The target is a DUF3006 domain-containing protein.

Target sequence: MSDIELPDGTYTAVVDNVEDGLATVFFERDDEEVGNAVIEATRLPPDARHADAVLSVTIGDRSIEAASYYPESTANRAAEAQDRFDRLSKRPPSDEDG

Its binding site combines a helical stretch and the following loop with a neighboring acidic patch of strands. The binder is an antibody Fv, numbered sequentially along each chain.

Starting design: VH: QVQLVQSGAEVKKPGSSVKVSCKASGYGFKSFNIEWVRQAPGQGLEWMGIILPRTGQSDYNQRFKGRVTITADESTSTAYMELSSLRSEDTAVYYCARSHPLPIIYRHLWGQGTLVTVSS VL: DIVMTQTPLSLSVTPGQPASISCRSSQSLLDSSGNNSPHWYLQKPGQSPQLLIYEDNKRASGVPDRFSGSGSGTDFTLKISRVEAEDVGVYYCMQEQHEPLTFGQGTKLEIK

Co-folded model of the target and the binder:
Amino acid sequence: MSDIELPDGTYTAVVDNVEDGLATVFFERDDEEVGNAVIEATRLPPDARHADAVLSVTIGDRSIEAASYYPESTANRAAEAQDRFDRLSKRPPSDEDG
Amino acid sequence: QVQLVQSGAEVKKPGSSVKVSCKASGYGFKSFNIEWVRQAPGQGLEWMGIILPRTGQSDYNQRFKGRVTITADESTSTAYMELSSLRSEDTAVYYCARSHPLPIIYRHLWGQGTLVTVSS
Amino acid sequence: DIVMTQTPLSLSVTPGQPASISCRSSQSLLDSSGNNSPHWYLQKPGQSPQLLIYEDNKRASGVPDRFSGSGSGTDFTLKISRVEAEDVGVYYCMQEQHEPLTFGQGTKLEIK
């Protein structure tokens, strides 16, 4: 099991992928991407074992001590990306379209 | 580390196409949009379009409508921009950039740029 | 398209002195919530643009506090309180309030 090279504390984690029982996870703190790790997927809550899952994790002694899946944050990130795409791609409505 | 790495410089003839790649690493690729911007020599920056890798949806600045195609390959965490029917005025450095409405700091990640030269 | 007009286009500054760059938009950048949306980027020689200031006056992560932004409506200013050698490059303002996204023409900052 790889050590997680991050200071003790609480981080946002985002799952990149889950393959062969291993999850690639990216960590964020203070709106920065601060690290990553490959961990056993069983270290994550069952509902978070998928791409794009957003979690709160507590790192202690270079390992995950606690993890909580945030389904609303997962959905909100997806919705926010969609919203920017939609805003930038849309033509105004047509009473505009004639 | 968090980065976007683009494919190398290309020299193209008028009328041909170019496809520039943008490989993401260090973050969850599907969680963010990728936008494309170009910069002609001695000119300002020009927005070309956007892709949402989670859905594969893309859209474009109308100035490029019909000539630009933006795609993404989730399995390789790579976005692509293809510009067809090239003209000499398409000579530029092409950048990919990550974007997300919030938090704003996710929008400051840029690829290194890809010079495309179109000459007869 | 919203035109973003920067002045000056070139600026030569003695190290340690202040610098000021103006950006004017052809239409108001206030959204329905009253927020200004211009951002400021620095493109150092041979590099990609990097974000300095977002939403008019907020510094991006890692940006020194000698950089500040201000403005309203159509008139915006980037200030550097004490220019250092690492600040050389081209500064761009950018708006994303109105499609398509548009950038100013750039202001090149040099050290005397």

All structures and binding effects described here are computed, and would need confirming by experiment.

## Trial 1: Heavy-chain T55V/L102F

Heavy-chain Thr55 and Leu102 only graze target Gln82 and Glu80, respectively. The predicted effect of T55V/L102F on binding is unfavorable. The variant cannot be placed reliably on the target, so contacts offer no explanation, and the starting design remains the current lead.

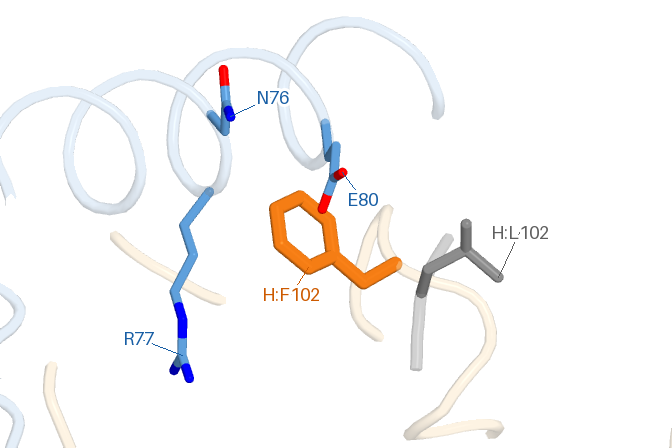
Heavy-chain L102F is overlaid on the earlier pose near target Arg77 and Glu80, with the old side chain gray, the new one orange and target residues blue. Here and below, any dashes link polar atoms that lie close in one sampled model; some don't hold up in repeat predictions, and the text doesn't count them.

## Trial 2: Heavy-chain G28P/H100L, light-chain E96D

Heavy-chain Gly28 brushes target Asp16 and Phe26, while His100 hydrogen-bonds to the target's Arg77 backbone and rests against Glu80 and Ala81. Light-chain Glu96 forms a salt bridge with target Arg84. The substitutions leave predicted affinity about the same and are not kept.

Light-chain Asp96 preserves the bridge. Heavy-chain Pro28 gains packing against target Val14 and Phe26, perhaps offsetting the lost histidine contacts.

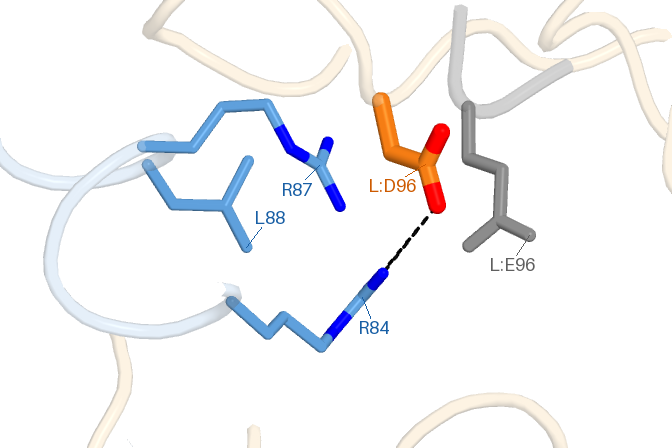
Light-chain E96D is shown with target Arg84, Arg87 and Leu88.

## Trial 3: Heavy-chain D59S, light-chain E99A

Heavy-chain Asp59 lies against target Phe85 and Ser89, and light-chain Glu99 just reaches target Leu88. If tested, this pair should come out ahead, and it becomes the current lead.

Ser59 keeps the aspartate's packing, and Ala99 settles against target Leu88. Removing charge beside hydrophobic residues may help, although neither substitution is tested alone.

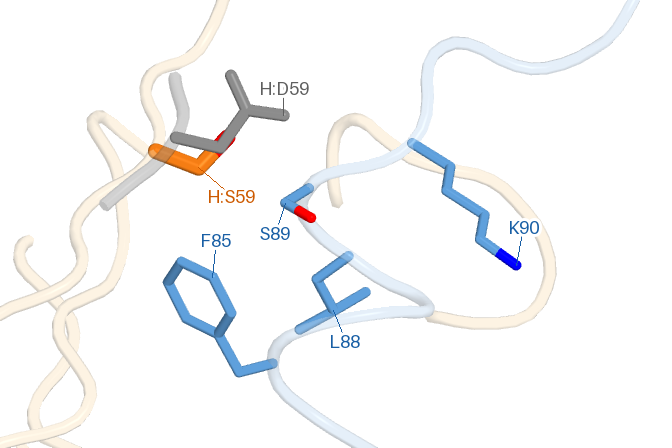
Heavy-chain D59S is shown with target Phe85 and Ser89.

## Trial 4: Heavy-chain L52I/Y106K

Heavy-chain Leu52 sits against target Ala81, Gln82 and Phe85, while Tyr106 skims target Glu28, Asp31 and Glu33. The computed effect of L52I/Y106K is unfavorable, and the pair is dropped. Lysine might seem suited to such acidic neighbors, but no dependable model of the complex emerges to explain the result.

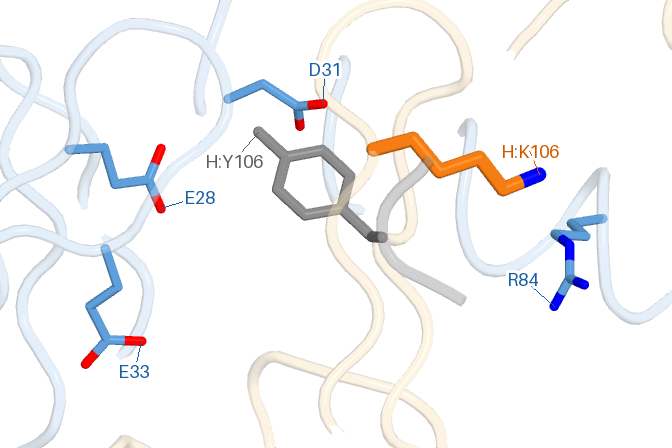
Heavy-chain Y106K is shown with target Glu28, Asp31 and Glu33.

## Trial 5: Heavy-chain I105R, light-chain L101M

Heavy-chain Ile105 lightly touches target Asp31, and light-chain Leu101 packs against target Leu88. The changes do not appreciably alter modelled affinity, so the current lead stands.

Arg105 meets target Asp31 without forming a salt bridge, and Met101 takes over the leucine's hydrophobic contact. The interface chemistry seems little changed.

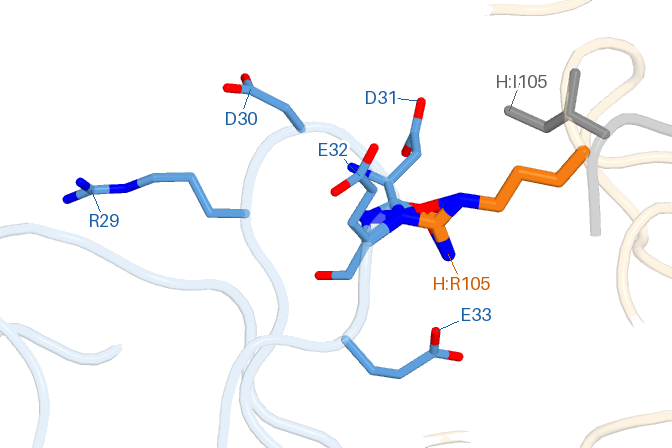
Heavy-chain I105R is shown with target Asp31 and Glu32.

## Trial 6: Heavy-chain Y27K, light-chain S61N

Heavy-chain Tyr27 rests on target Glu33, and light-chain Ser61 grazes target Glu32. This variant is expected to come out level with the current lead and is not retained.

Lys27 forms a salt bridge with target Glu33 and reaches Asp16 and Phe26, while Asn61 remains peripheral. The new bridge may barely repay the cost of removing water from its charges.

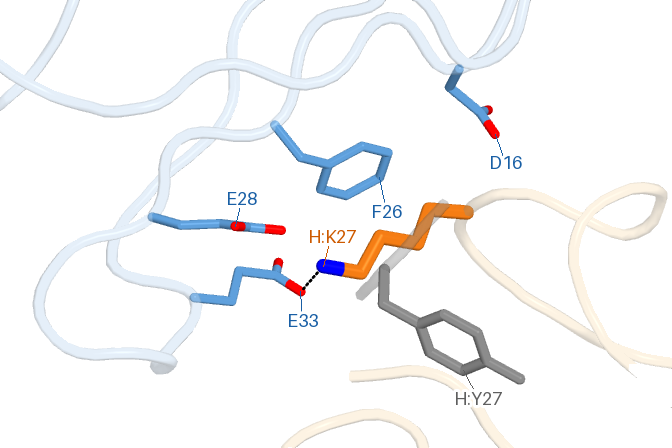
Heavy-chain Y27K is shown with target Asp16, Phe26 and Glu33.

## Trial 7: Heavy-chain S58A/P101N

Heavy-chain Ser58 has marginal contact with target Phe85, and Pro101 lies against target Glu80 and Ala81. The prediction for S58A/P101N is favorable, and both substitutions are carried forward.

Asn101 hydrogen-bonds to the backbone and side chain of target Glu80 and packs against Arg84, while Ala58 stays marginal. Asparagine can donate hydrogen bonds where proline cannot, which plausibly contributes to the pair's gain.

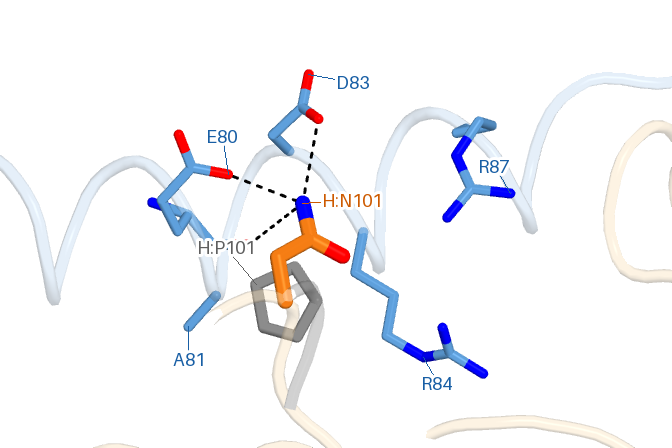
Heavy-chain P101N is shown with target Glu80, Ala81 and Arg84.

## Trial 8: Heavy-chain S59R/Y106F

Heavy-chain Ser59 contacts target Phe85 and Ser89. Tyr106 hydrogen-bonds to target Glu28 and Arg77 and leans on Glu33. S59R/Y106F sharply decreases predicted affinity and is discarded.

Arg59 retains the packing, but Phe106, lacking the hydroxyl, makes no stable contact, and heavy-chain His100 loses its bond to target Arg77. Either the lost hydrogen bonds or a positive charge near target Lys90 and Arg91 could be responsible.

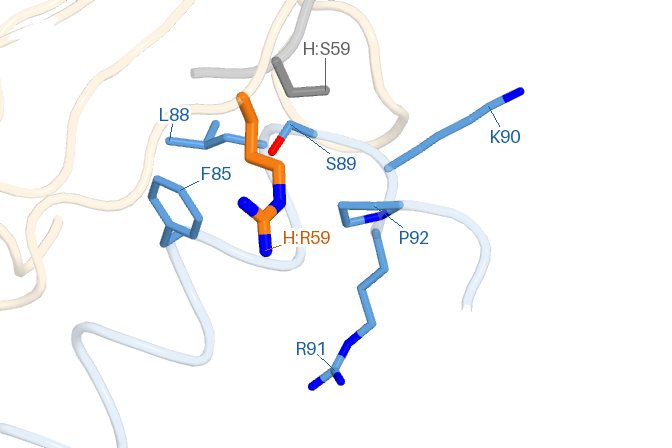
Heavy-chain S59R is shown with target Phe85, Ser89, Lys90 and Arg91.

## Trial 9: Heavy-chain H100L/Y106P

Heavy-chain His100 engages target Arg77, Glu80 and Ala81, while Tyr106 holds the contacts just described. In a test, H100L/Y106P is expected to roughly match the current lead, which stays in place.

Both new residues make only glancing contact, so the interface does not explain this tolerance. The result suggests that losing the tyrosine's hydrogen bonds is not enough to account for trial 8.

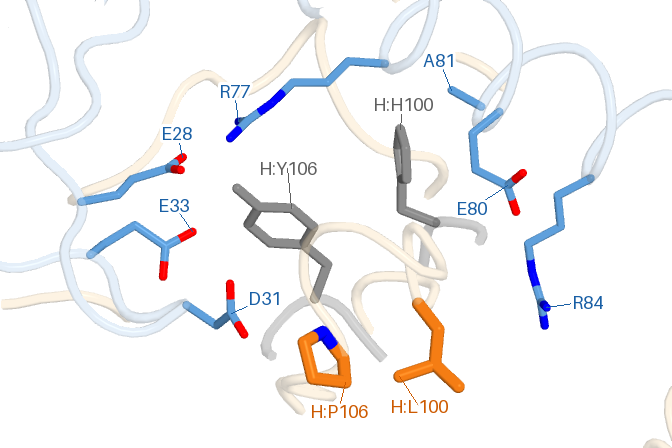
Heavy-chain H100L/Y106P is shown with target Glu28, Asp31, Arg77 and Arg84.

## Trial 10: Heavy-chain R98L, light-chain L101H

Heavy-chain Arg98 forms a salt bridge with target Glu33, and light-chain Leu101 contacts target Leu88. The modelled effect on binding is unfavorable, and the pair is set aside.

Leu98 has no lasting contact, and the bridge from heavy-chain Glu35 to target Arg84 also disappears. Light-chain His101 keeps the packing and adds a hydrogen bond to the target's Leu88 backbone. Lost charge pairing probably outweighs that addition.

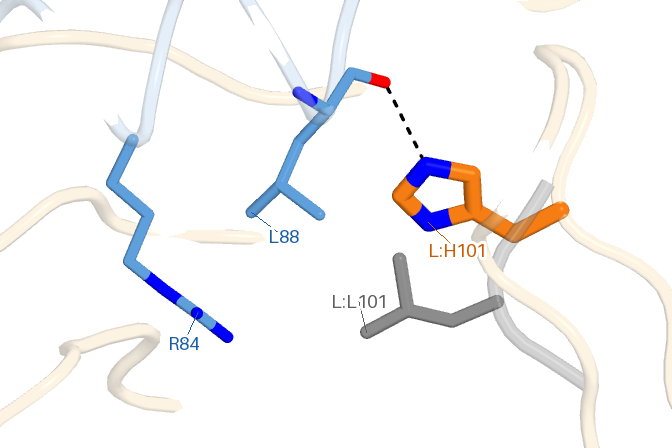
Light-chain L101H is shown with target Arg84 and Leu88.

## Trial 11: Heavy-chain S31R/S59D, light-chain L101H

Heavy-chain Ser31 hydrogen-bonds to target Asp52, Ser59 contacts target Phe85 and Ser89, and light-chain Leu101 contacts target Leu88. Together, the substitutions increase predicted affinity and enter the current lead.

Arg31 packs against target Val14 and pairs with Glu28, though it approaches the like charge of Arg77. The restored Asp59 now forms a salt bridge with target Arg91, and light-chain His101 again bonds to the target's Leu88 backbone. These polar contacts may share the credit. The heavy-chain Glu35 bridge is lost here too, making R98L the likelier liability in trial 10.

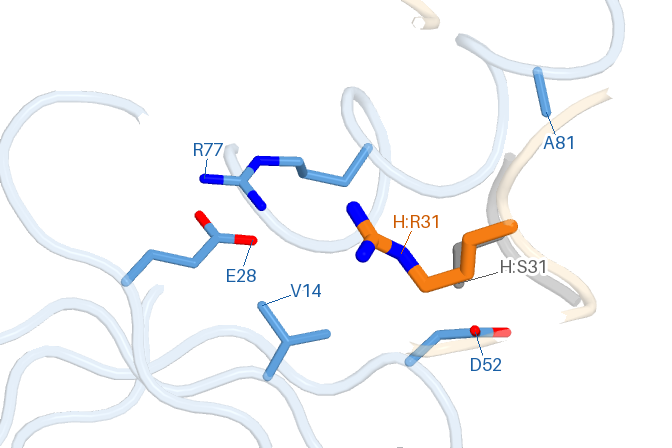
Heavy-chain S31R is shown with target Val14, Glu28, Asp52 and Arg77.

## Trial 12: Heavy-chain P103T, light-chain H98Y

Heavy-chain Pro103 brushes target Asp31, and light-chain His98 rests on target Pro92. This pair is predicted to come out ahead of the current lead and is adopted.

Thr103 packs against target Arg77 and hydrogen-bonds to Glu80 through its own backbone and side chain. Tyr98 spreads along the target loop from Lys90 to Pro93. Both may help, since threonine supplies donors that proline lacks and aromatic rings fit well against prolines.

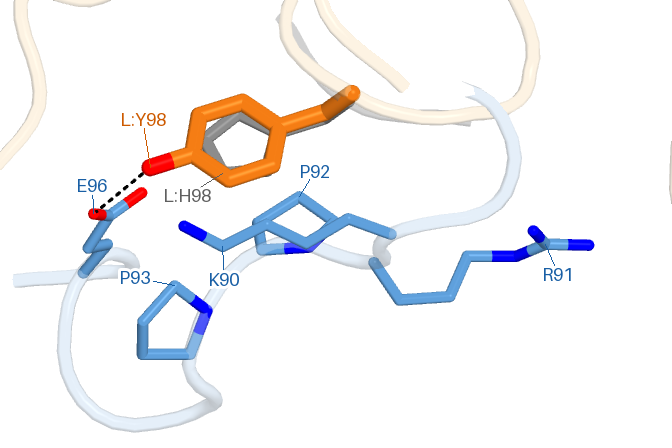
Light-chain H98Y is shown with target Lys90, Arg91, Pro92 and Pro93.

## Trial 13: Heavy-chain I50E, light-chain H101T

Heavy-chain Ile50 packs against target Phe85 and Leu88, and light-chain His101 bonds to that leucine's backbone. The computed effect is strongly unfavorable, and neither substitution is kept.

Glu50 gains a salt bridge with target Arg84 but leaves Leu88, Thr101 disengages, and heavy-chain Asp59 loses its bridge to target Arg91. New charge pairing apparently cannot compensate for disturbing this hydrophobic patch and its surroundings.

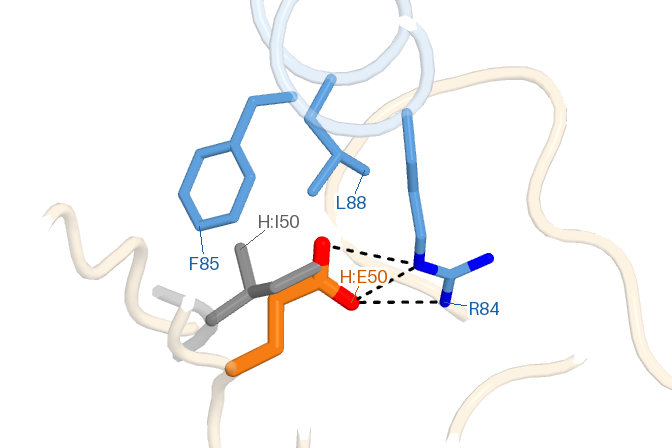
Heavy-chain I50E is shown with target Arg84, Phe85 and Leu88.

## Trial 14: Heavy-chain G26I, light-chain Q97E

Heavy-chain Gly26 skims target Phe26, Glu33 and Asn36. Light-chain Gln97 uses its backbone and side chain to hydrogen-bond to target Arg87. The changes greatly decrease modelled affinity and are discarded.

Glu97 pairs with target Lys90 in place of Arg87, and Ile26 finds no steady partner. The cost may lie in the lost hydrogen bonds, or in forcing a branched residue into a glycine position.

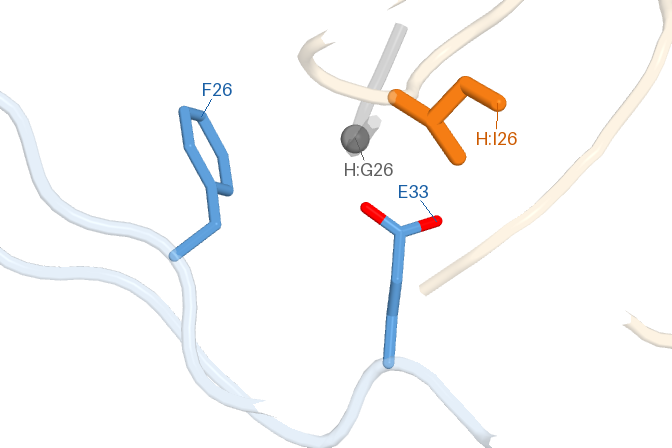
Heavy-chain G26I is shown with target Phe26 and Glu33.

## Trial 15: Heavy-chain F32Y, light-chain Y98S

Heavy-chain Phe32 just reaches target Glu33 and Ala81, while light-chain Tyr98 covers target Lys90 through Pro93. If tested, this variant is expected to fall far behind the current lead, and it is not retained.

Tyr32 adds a hydrogen bond to target Glu33, but Ser98 only grazes target Lys90. Loss of the broad aromatic contact is the likely cause, consistent with trial 12.

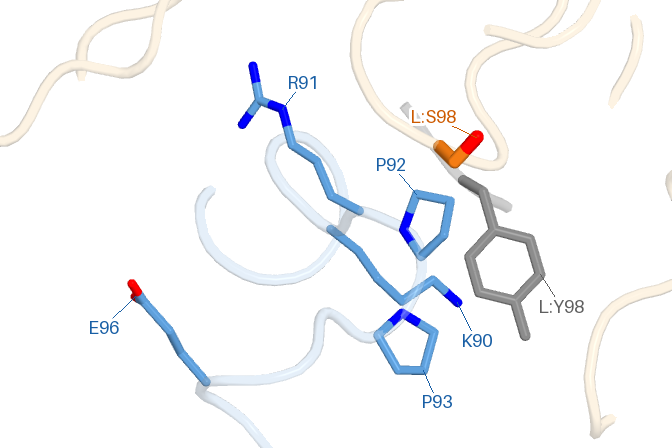
Light-chain Y98S is shown with target Lys90 through Pro93.

## What the target favors

The best design comes from trial 12 and is predicted to bind far better than the start. It carries heavy-chain S31R/S58A/P101N/P103T and light-chain H98Y/E99A/L101H.

Final design: VH: QVQLVQSGAEVKKPGSSVKVSCKASGYGFKRFNIEWVRQAPGQGLEWMGIILPRTGQADYNQRFKGRVTITADESTSTAYMELSSLRSEDTAVYYCARSHNLTIIYRHLWGQGTLVTVSS VL: DIVMTQTPLSLSVTPGQPASISCRSSQSLLDSSGNNSPHWYLQKPGQSPQLLIYEDNKRASGVPDRFSGSGSGTDFTLKISRVEAEDVGVYYCMQEQYAPHTFGQGTKLEIK

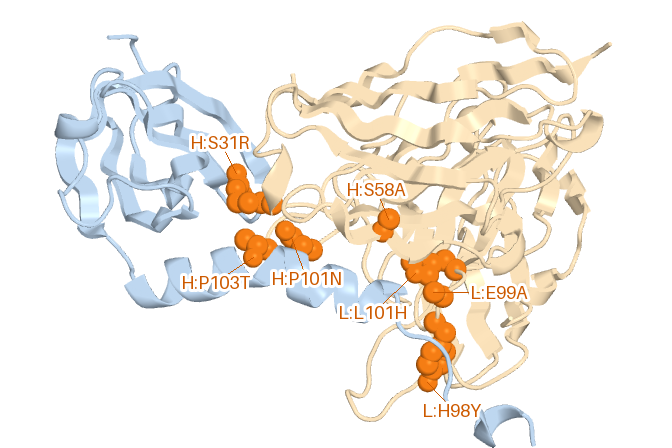
The final complex shows the target in pale blue, the binder in pale orange and side chains that differ from the start as orange spheres.

The predictions favor hydrophobic packing around target Phe85 and Leu88, supplied by heavy-chain Ile50 and Leu52, with light-chain His101 adding a bond to the target backbone. Along the target's Lys90 to Pro93 loop, they favor an aromatic residue at light-chain 98 and a small one at 99. Near target Glu80, they favor small polar residues over proline at heavy-chain 101 and 103.

Polar partners complete the modelled interface: heavy-chain Arg98 with target Glu33, heavy-chain Asp59 with target Arg91, light-chain Glu96 with target Arg84, and light-chain Gln97 with target Arg87. Because substitutions come in groups, each positional preference is an inference. With that limit, the predictions argue against charge at heavy-chain 50 or light-chain 97, arginine at heavy-chain 59, and removal of heavy-chain Arg98 or the ring at light-chain 98.